The target is a 5'-deoxynucleotidase from Methanopyri.

Target sequence: MDVEAVYRLKRILRTGWLVRGIPRSSVESVAEHSFGAAMLAWEICHRLAERGIDVDPYKTVVMALIHDLPEALTLDLDVEASRVFGDAKREAEEKAAECVFDEELLDLWREFERRESPEAKAAKLADTLDMALQALEYSQVGFEAYREFLDSAEREARELGREYLLVFKEILRERGWDSNEGGGKGSG

Starting minibinder: SRESKAEIRAEAAELLLEIIVELIAAFADDPRAIDVLERRARELDEIYGDPRFLEVFRAEVRAARQ

Every structure and change in binding described here is a computed prediction, and none has been measured.

The first variant carries R32Q, on the binder's second helix, where the arginine lies against target V19, R20 and G21. Predicted affinity falls. Glutamine keeps only V19, probably because it is too short to cover the same patch, although the lost charge may also matter. The starting design remains the parent.

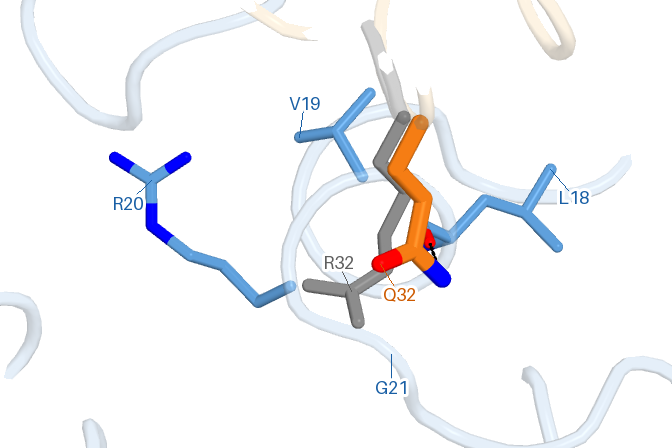
R32Q beside target V19, R20 and G21, with the old side chain gray, the new one orange and target residues blue. Throughout, dashed lines are the polar contacts of just the one model drawn; the text follows the consensus of the predictions, so the two can differ.

R40V and E43V also alter the second helix. Binder R40 hydrogen-bonds to target T15 and the backbone of L13 and D76 while resting on L75 and L77; binder E43 also touches L75. The predicted loss is large, and the pair is dropped. No reliable complex emerges. Valine's side chain cannot supply those hydrogen bonds, a plausible cause, but the two substitutions cannot be judged separately.

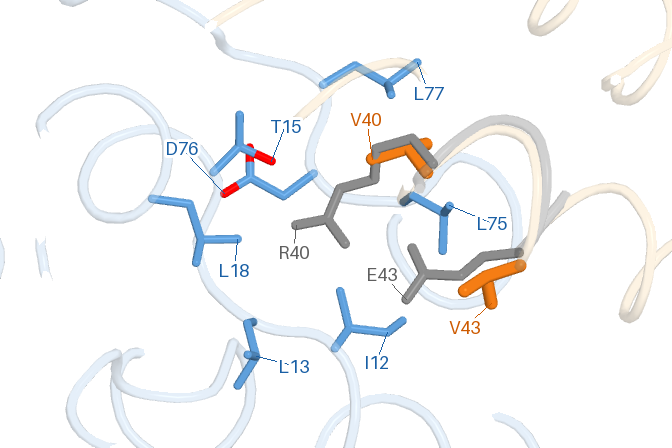
R40V and E43V, laid onto the parent's pose, near target L13, T15, L75 and D76.

Another variant combines I19W, at a first-helix residue lying on target A88 and K89, with D30W, at a loop residue that grazes target V19. It is a far poorer predicted binder and is discarded. Its placement on the target is uncertain. Tryptophan may be too bulky where isoleucine meets the target helix, though the loop substitution could also be responsible.

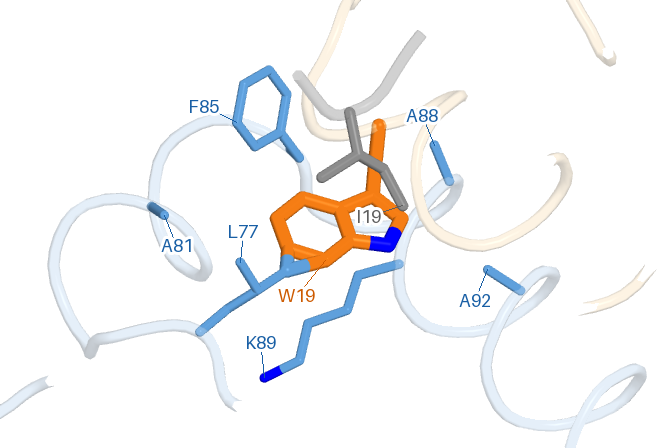
I19W among target L77, F85, A88 and K89.

E43R and I47V replace second-helix residues that both touch target L75, with I47 also reaching target R8. Together they are predicted to destabilize the complex severely, so the parent stands. There is no dependable structure to interpret. Either reversing the charge or shortening the hydrophobic side chain could upset the fit around L75.

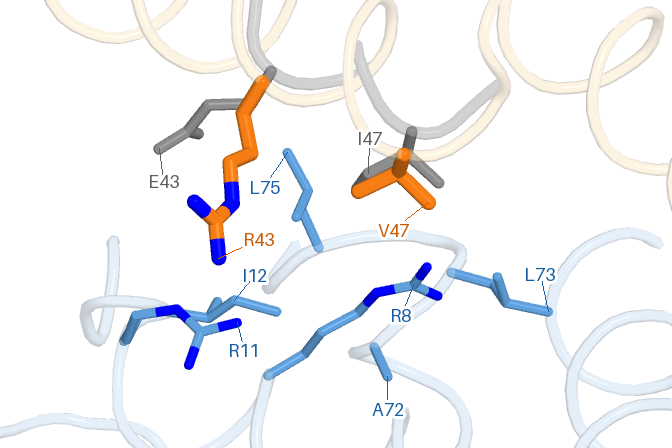
E43R and I47V near target R8, R11, L73 and L75.

On the first helix, A12I and E22R change residues that only skim target K95 and A88, respectively. Predicted affinity rises, and this variant becomes the parent. Binder I12 settles against target K95 and A96, whereas R22 merely brushes target F85. Elsewhere, binder L23 trades target L77 for V79, and binder I8 and L37 lose some packing. The likeliest explanation is that isoleucine fills space left empty by alanine, although neither substitution is tested alone.

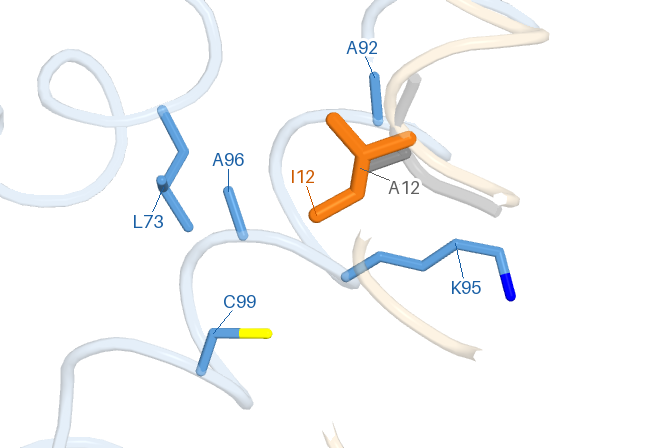
A12I facing target L73, A92, K95 and A96.

S1G alters the binder's amino terminus, which has no lasting contact with the target. Predicted binding is essentially unchanged. Glycine makes no lasting contact either, as might be expected away from the interface, and serine is retained.

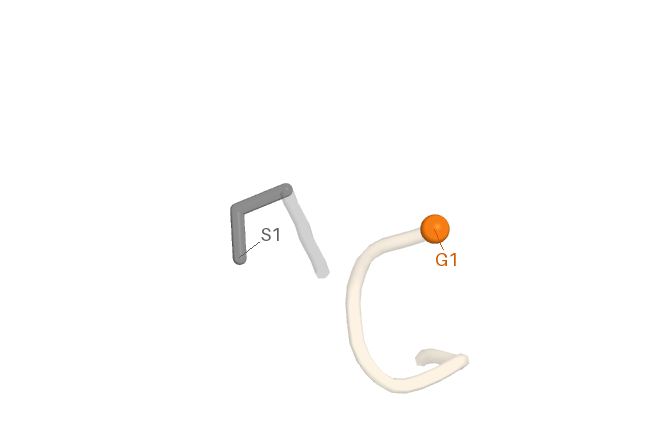
S1G, with the parent laid onto the new pose and no target residue near enough to draw.

F27Y adds a hydroxyl to a first-helix ring that rests on target loop residues V79 and E80. The substitution is predicted to be advantageous and is carried forward. Tyrosine keeps the same partners, and neighboring binder A26 now meets target V84. A more polar ring may suit this loop, but no new hydrogen bond appears, and the contacts explain little of the gain.

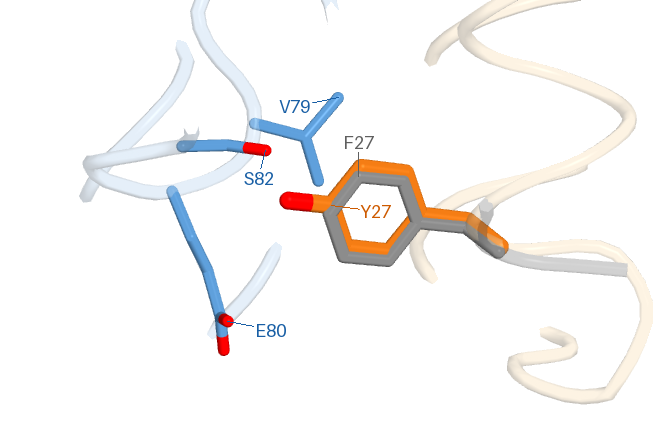
F27Y alongside target V79, E80 and S82.

E3K changes a loop residue with no persistent partner, while I8L changes a first-helix residue touching target K95 and C99. The variant is a better predicted binder and replaces the parent. Leucine retains the same contacts, and binder K3 sits near target K95, a pairing of like charges that would ordinarily be unfavorable. Leucine's shape or greater helix propensity may help, but the contacts do not account for the result.

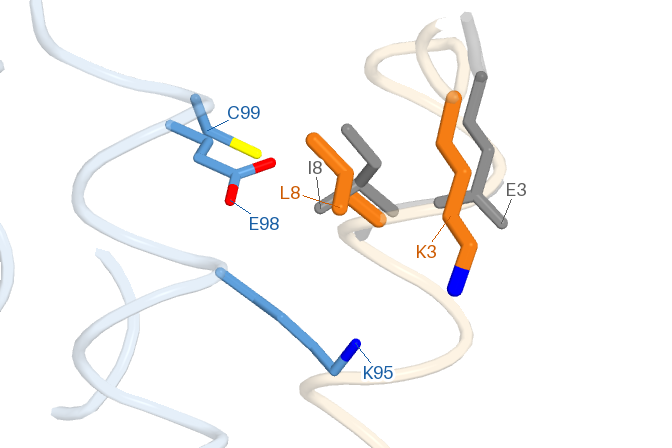
I8L and E3K near target K95, E98 and C99.

A33W and R40Y come together on the second helix. Binder A33 scarcely reaches target V19 and V79, while R40 holds its hydrogen bonds to target L13, T15 and D76. The result is a predicted gain, and both substitutions join the parent. W33 spreads across target T15, V19, D78 and A81. Y40 gives up L13 and L77 but preserves the bonds to T15 and the D76 backbone, along with packing against L75. Bridging two target segments with a broad ring plausibly supplies the benefit, though this variant cannot apportion it and neighboring contacts also shift.

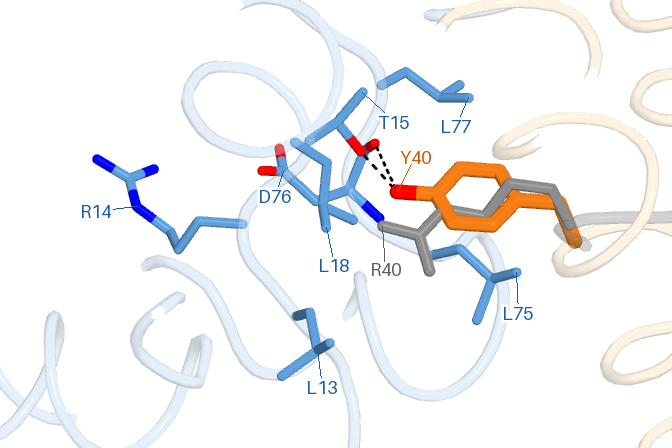
R40Y among target L13, T15, L75 and D76.

L23Y and A26L enlarge two first-helix residues, the former lying on target F85 and the latter just reaching V84. The pair is predicted to be tolerated, without benefit, and is not adopted. Binder Y23 keeps F85, adds A81 and hydrogen-bonds to the target's D78 backbone, while L26 makes only glancing contact. Losses nearby may offset these additions, since binder Y27 leaves A81 and I19 leaves target K89.

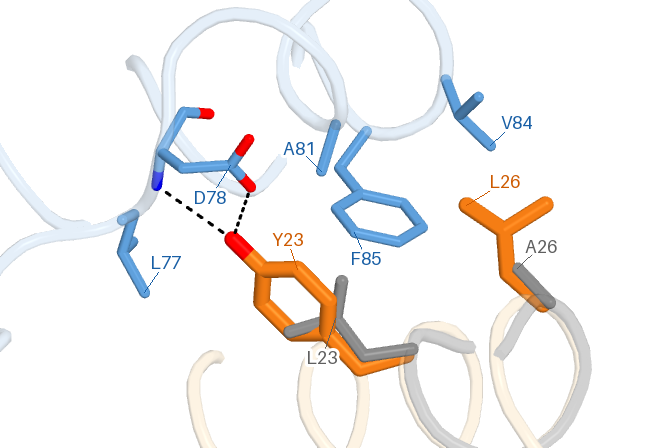
L23Y and A26L beside target D78, A81, V84 and F85.

I12Y and L16K act further back along that helix, where binder I12 meets target K95 and A96, and L16 meets target T74. Predicted affinity falls sharply, and the parent is kept. No trustworthy binding arrangement is found. Tyrosine may overfill the space that accommodates isoleucine, or lysine may bury a charge where leucine fitted.

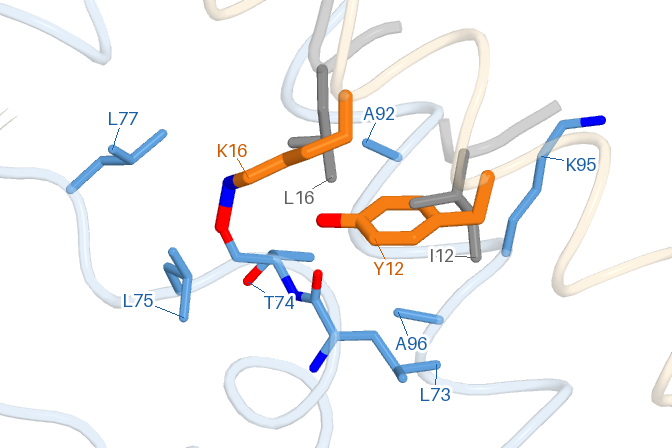
I12Y and L16K near target L73, T74, K95 and A96.

R32K and R39V replace second-helix arginines, one covering target V19, R20 and G21, the other lying against the like-charged target R24. Predicted affinity holds about level, leaving the parent in place. Binder K32 retains V19 and G21, and V39 only brushes R24. Considered with R32Q, this suggests that a long, positive side chain suits position 32, although relief of repulsion at 39 could mask a cost.

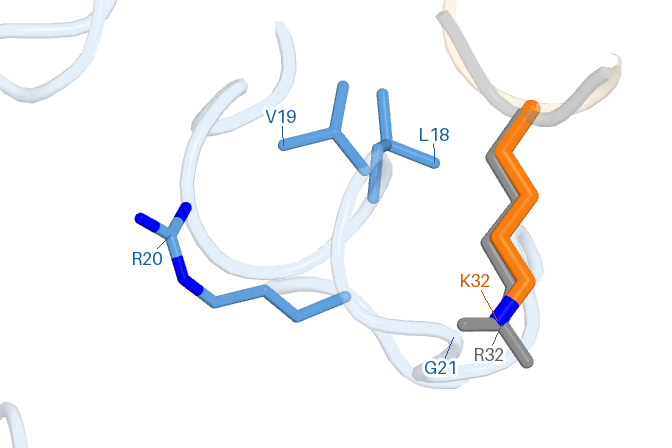
R32K next to target L18, V19, R20 and G21.

L15F changes a first-helix leucine nestled among target A88, E91, A92 and K95. It is predicted to be damaging, and leucine stays. The ring keeps A88 and A92 but exchanges E91 and K95 for F85 and K89, while binder I19 loses its hold on A88 and K89. Phenylalanine appears to intrude on surface that its neighbor already uses.

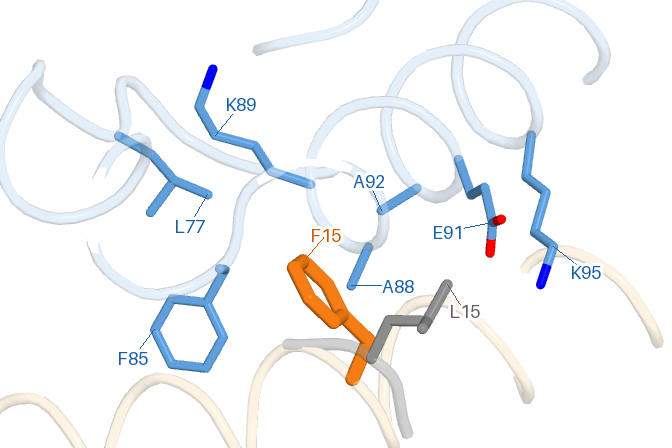
L15F among target F85, A88, K89, E91, A92 and K95.

I19V and W33V shrink one residue on each helix. In the parent, I19 contacts target L77, F85, A88 and K89, and W33 spans target T15, V19, D78 and A81. A predicted loss follows, and neither is kept. Valine at binder position 19 no longer reaches L77, and valine at 33 touches only target V19 and V79. Reduced burial at either site or both is the probable cause.

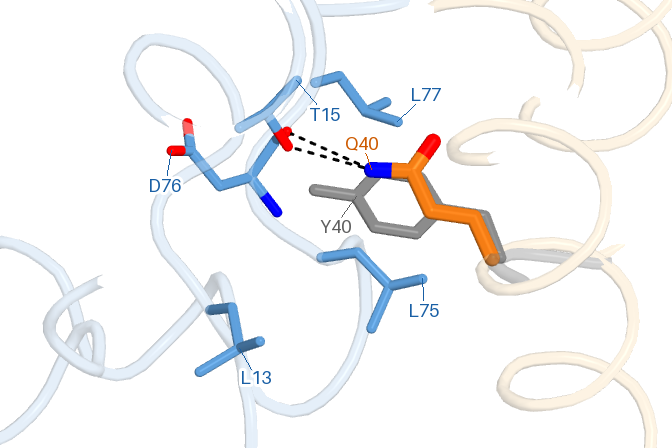
I19V opposite target L77, F85, A88 and K89.

Y40Q replaces the binder tyrosine that bonds to target T15 and the D76 backbone and leans on L75. The substitution is predicted to be roughly neutral, so tyrosine remains. Glutamine keeps the T15 bond and the L75 contact but loses D76, while binder Y27 gains a hydrogen bond to target D78. An aromatic ring thus seems dispensable at position 40, which indirectly points to W33 as the source of their shared predicted gain.

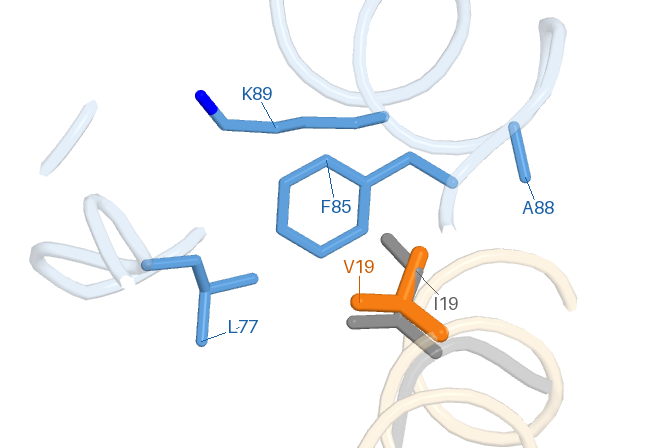
Y40Q beside target T15, L75 and D76.

Y27L and R39E alter a first-helix ring resting on target A81 and the second-helix arginine beside target R24. This variant is a poorer predicted binder and is set aside. Binder E39 forms a salt bridge with R24, but L27 has no stable partner, and binder R32 and W33 both lose contacts. The lost packing apparently outweighs any benefit from pairing the charges, though the individual effects are unresolved.

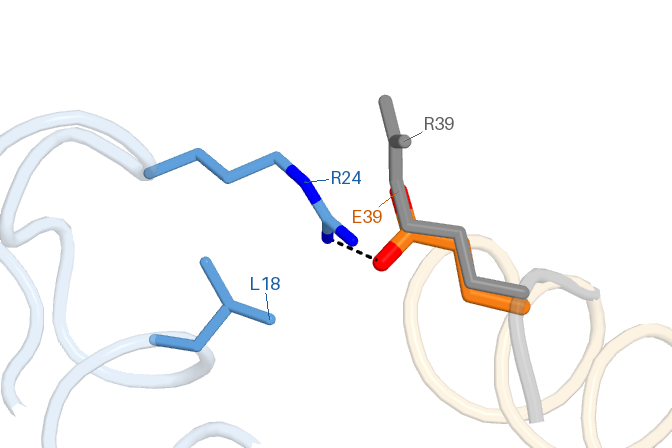
R39E near target L18 and R24.

The best design overall carries E3K, I8L, A12I, E22R, F27Y, A33W and R40Y. It is a far better predicted binder than the starting design, and its interface is modelled with confidence.

Final sequence: SRKSKAELRAEIAELLLEIIVRLIAAYADDPRWIDVLERYARELDEIYGDPRFLEVFRAEVRAARQ

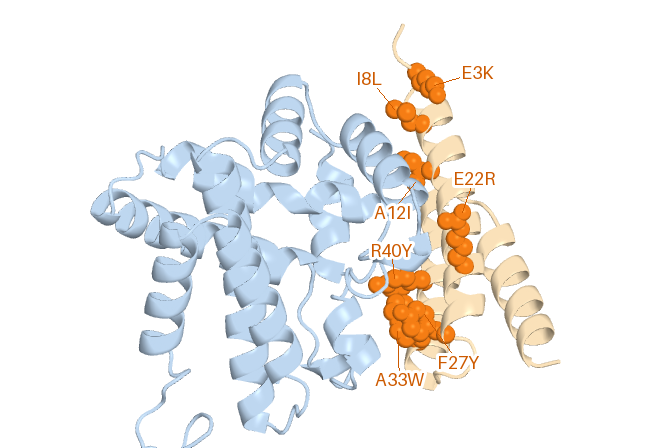
The final complex, with the target pale blue, the binder pale orange and side chains that differ from the start as orange spheres.

Against this target, the predictions favor a stripe of medium-sized aliphatic side chains on the binder's first helix. L8, I12, L15 and I19 follow the target surface from F85 to C99, with L16 reaching target T74 and E11 forming a salt bridge to target K95. Aromatic bulk is disfavored at position 15. Large rings at 12 or 19 and a charge at 16 also look risky, although that evidence comes from paired substitutions. Nearer the end of the helix, tyrosine is tolerated at 23 and preferred to phenylalanine at 27.

On the second helix, the predictions favor a long, positive residue at 32 beside target V19 and G21, and a broad aromatic at 33 bridging target T15 and V19 to D78 and A81. Position 40 suits a side chain that can hydrogen-bond to T15 while lying against target L75. Binder E43 and I47 are best left alone, since the paired variants that change them show large predicted losses. A new hydrogen bond or salt bridge brings no predicted gain here when it comes with the loss of packing around target A81.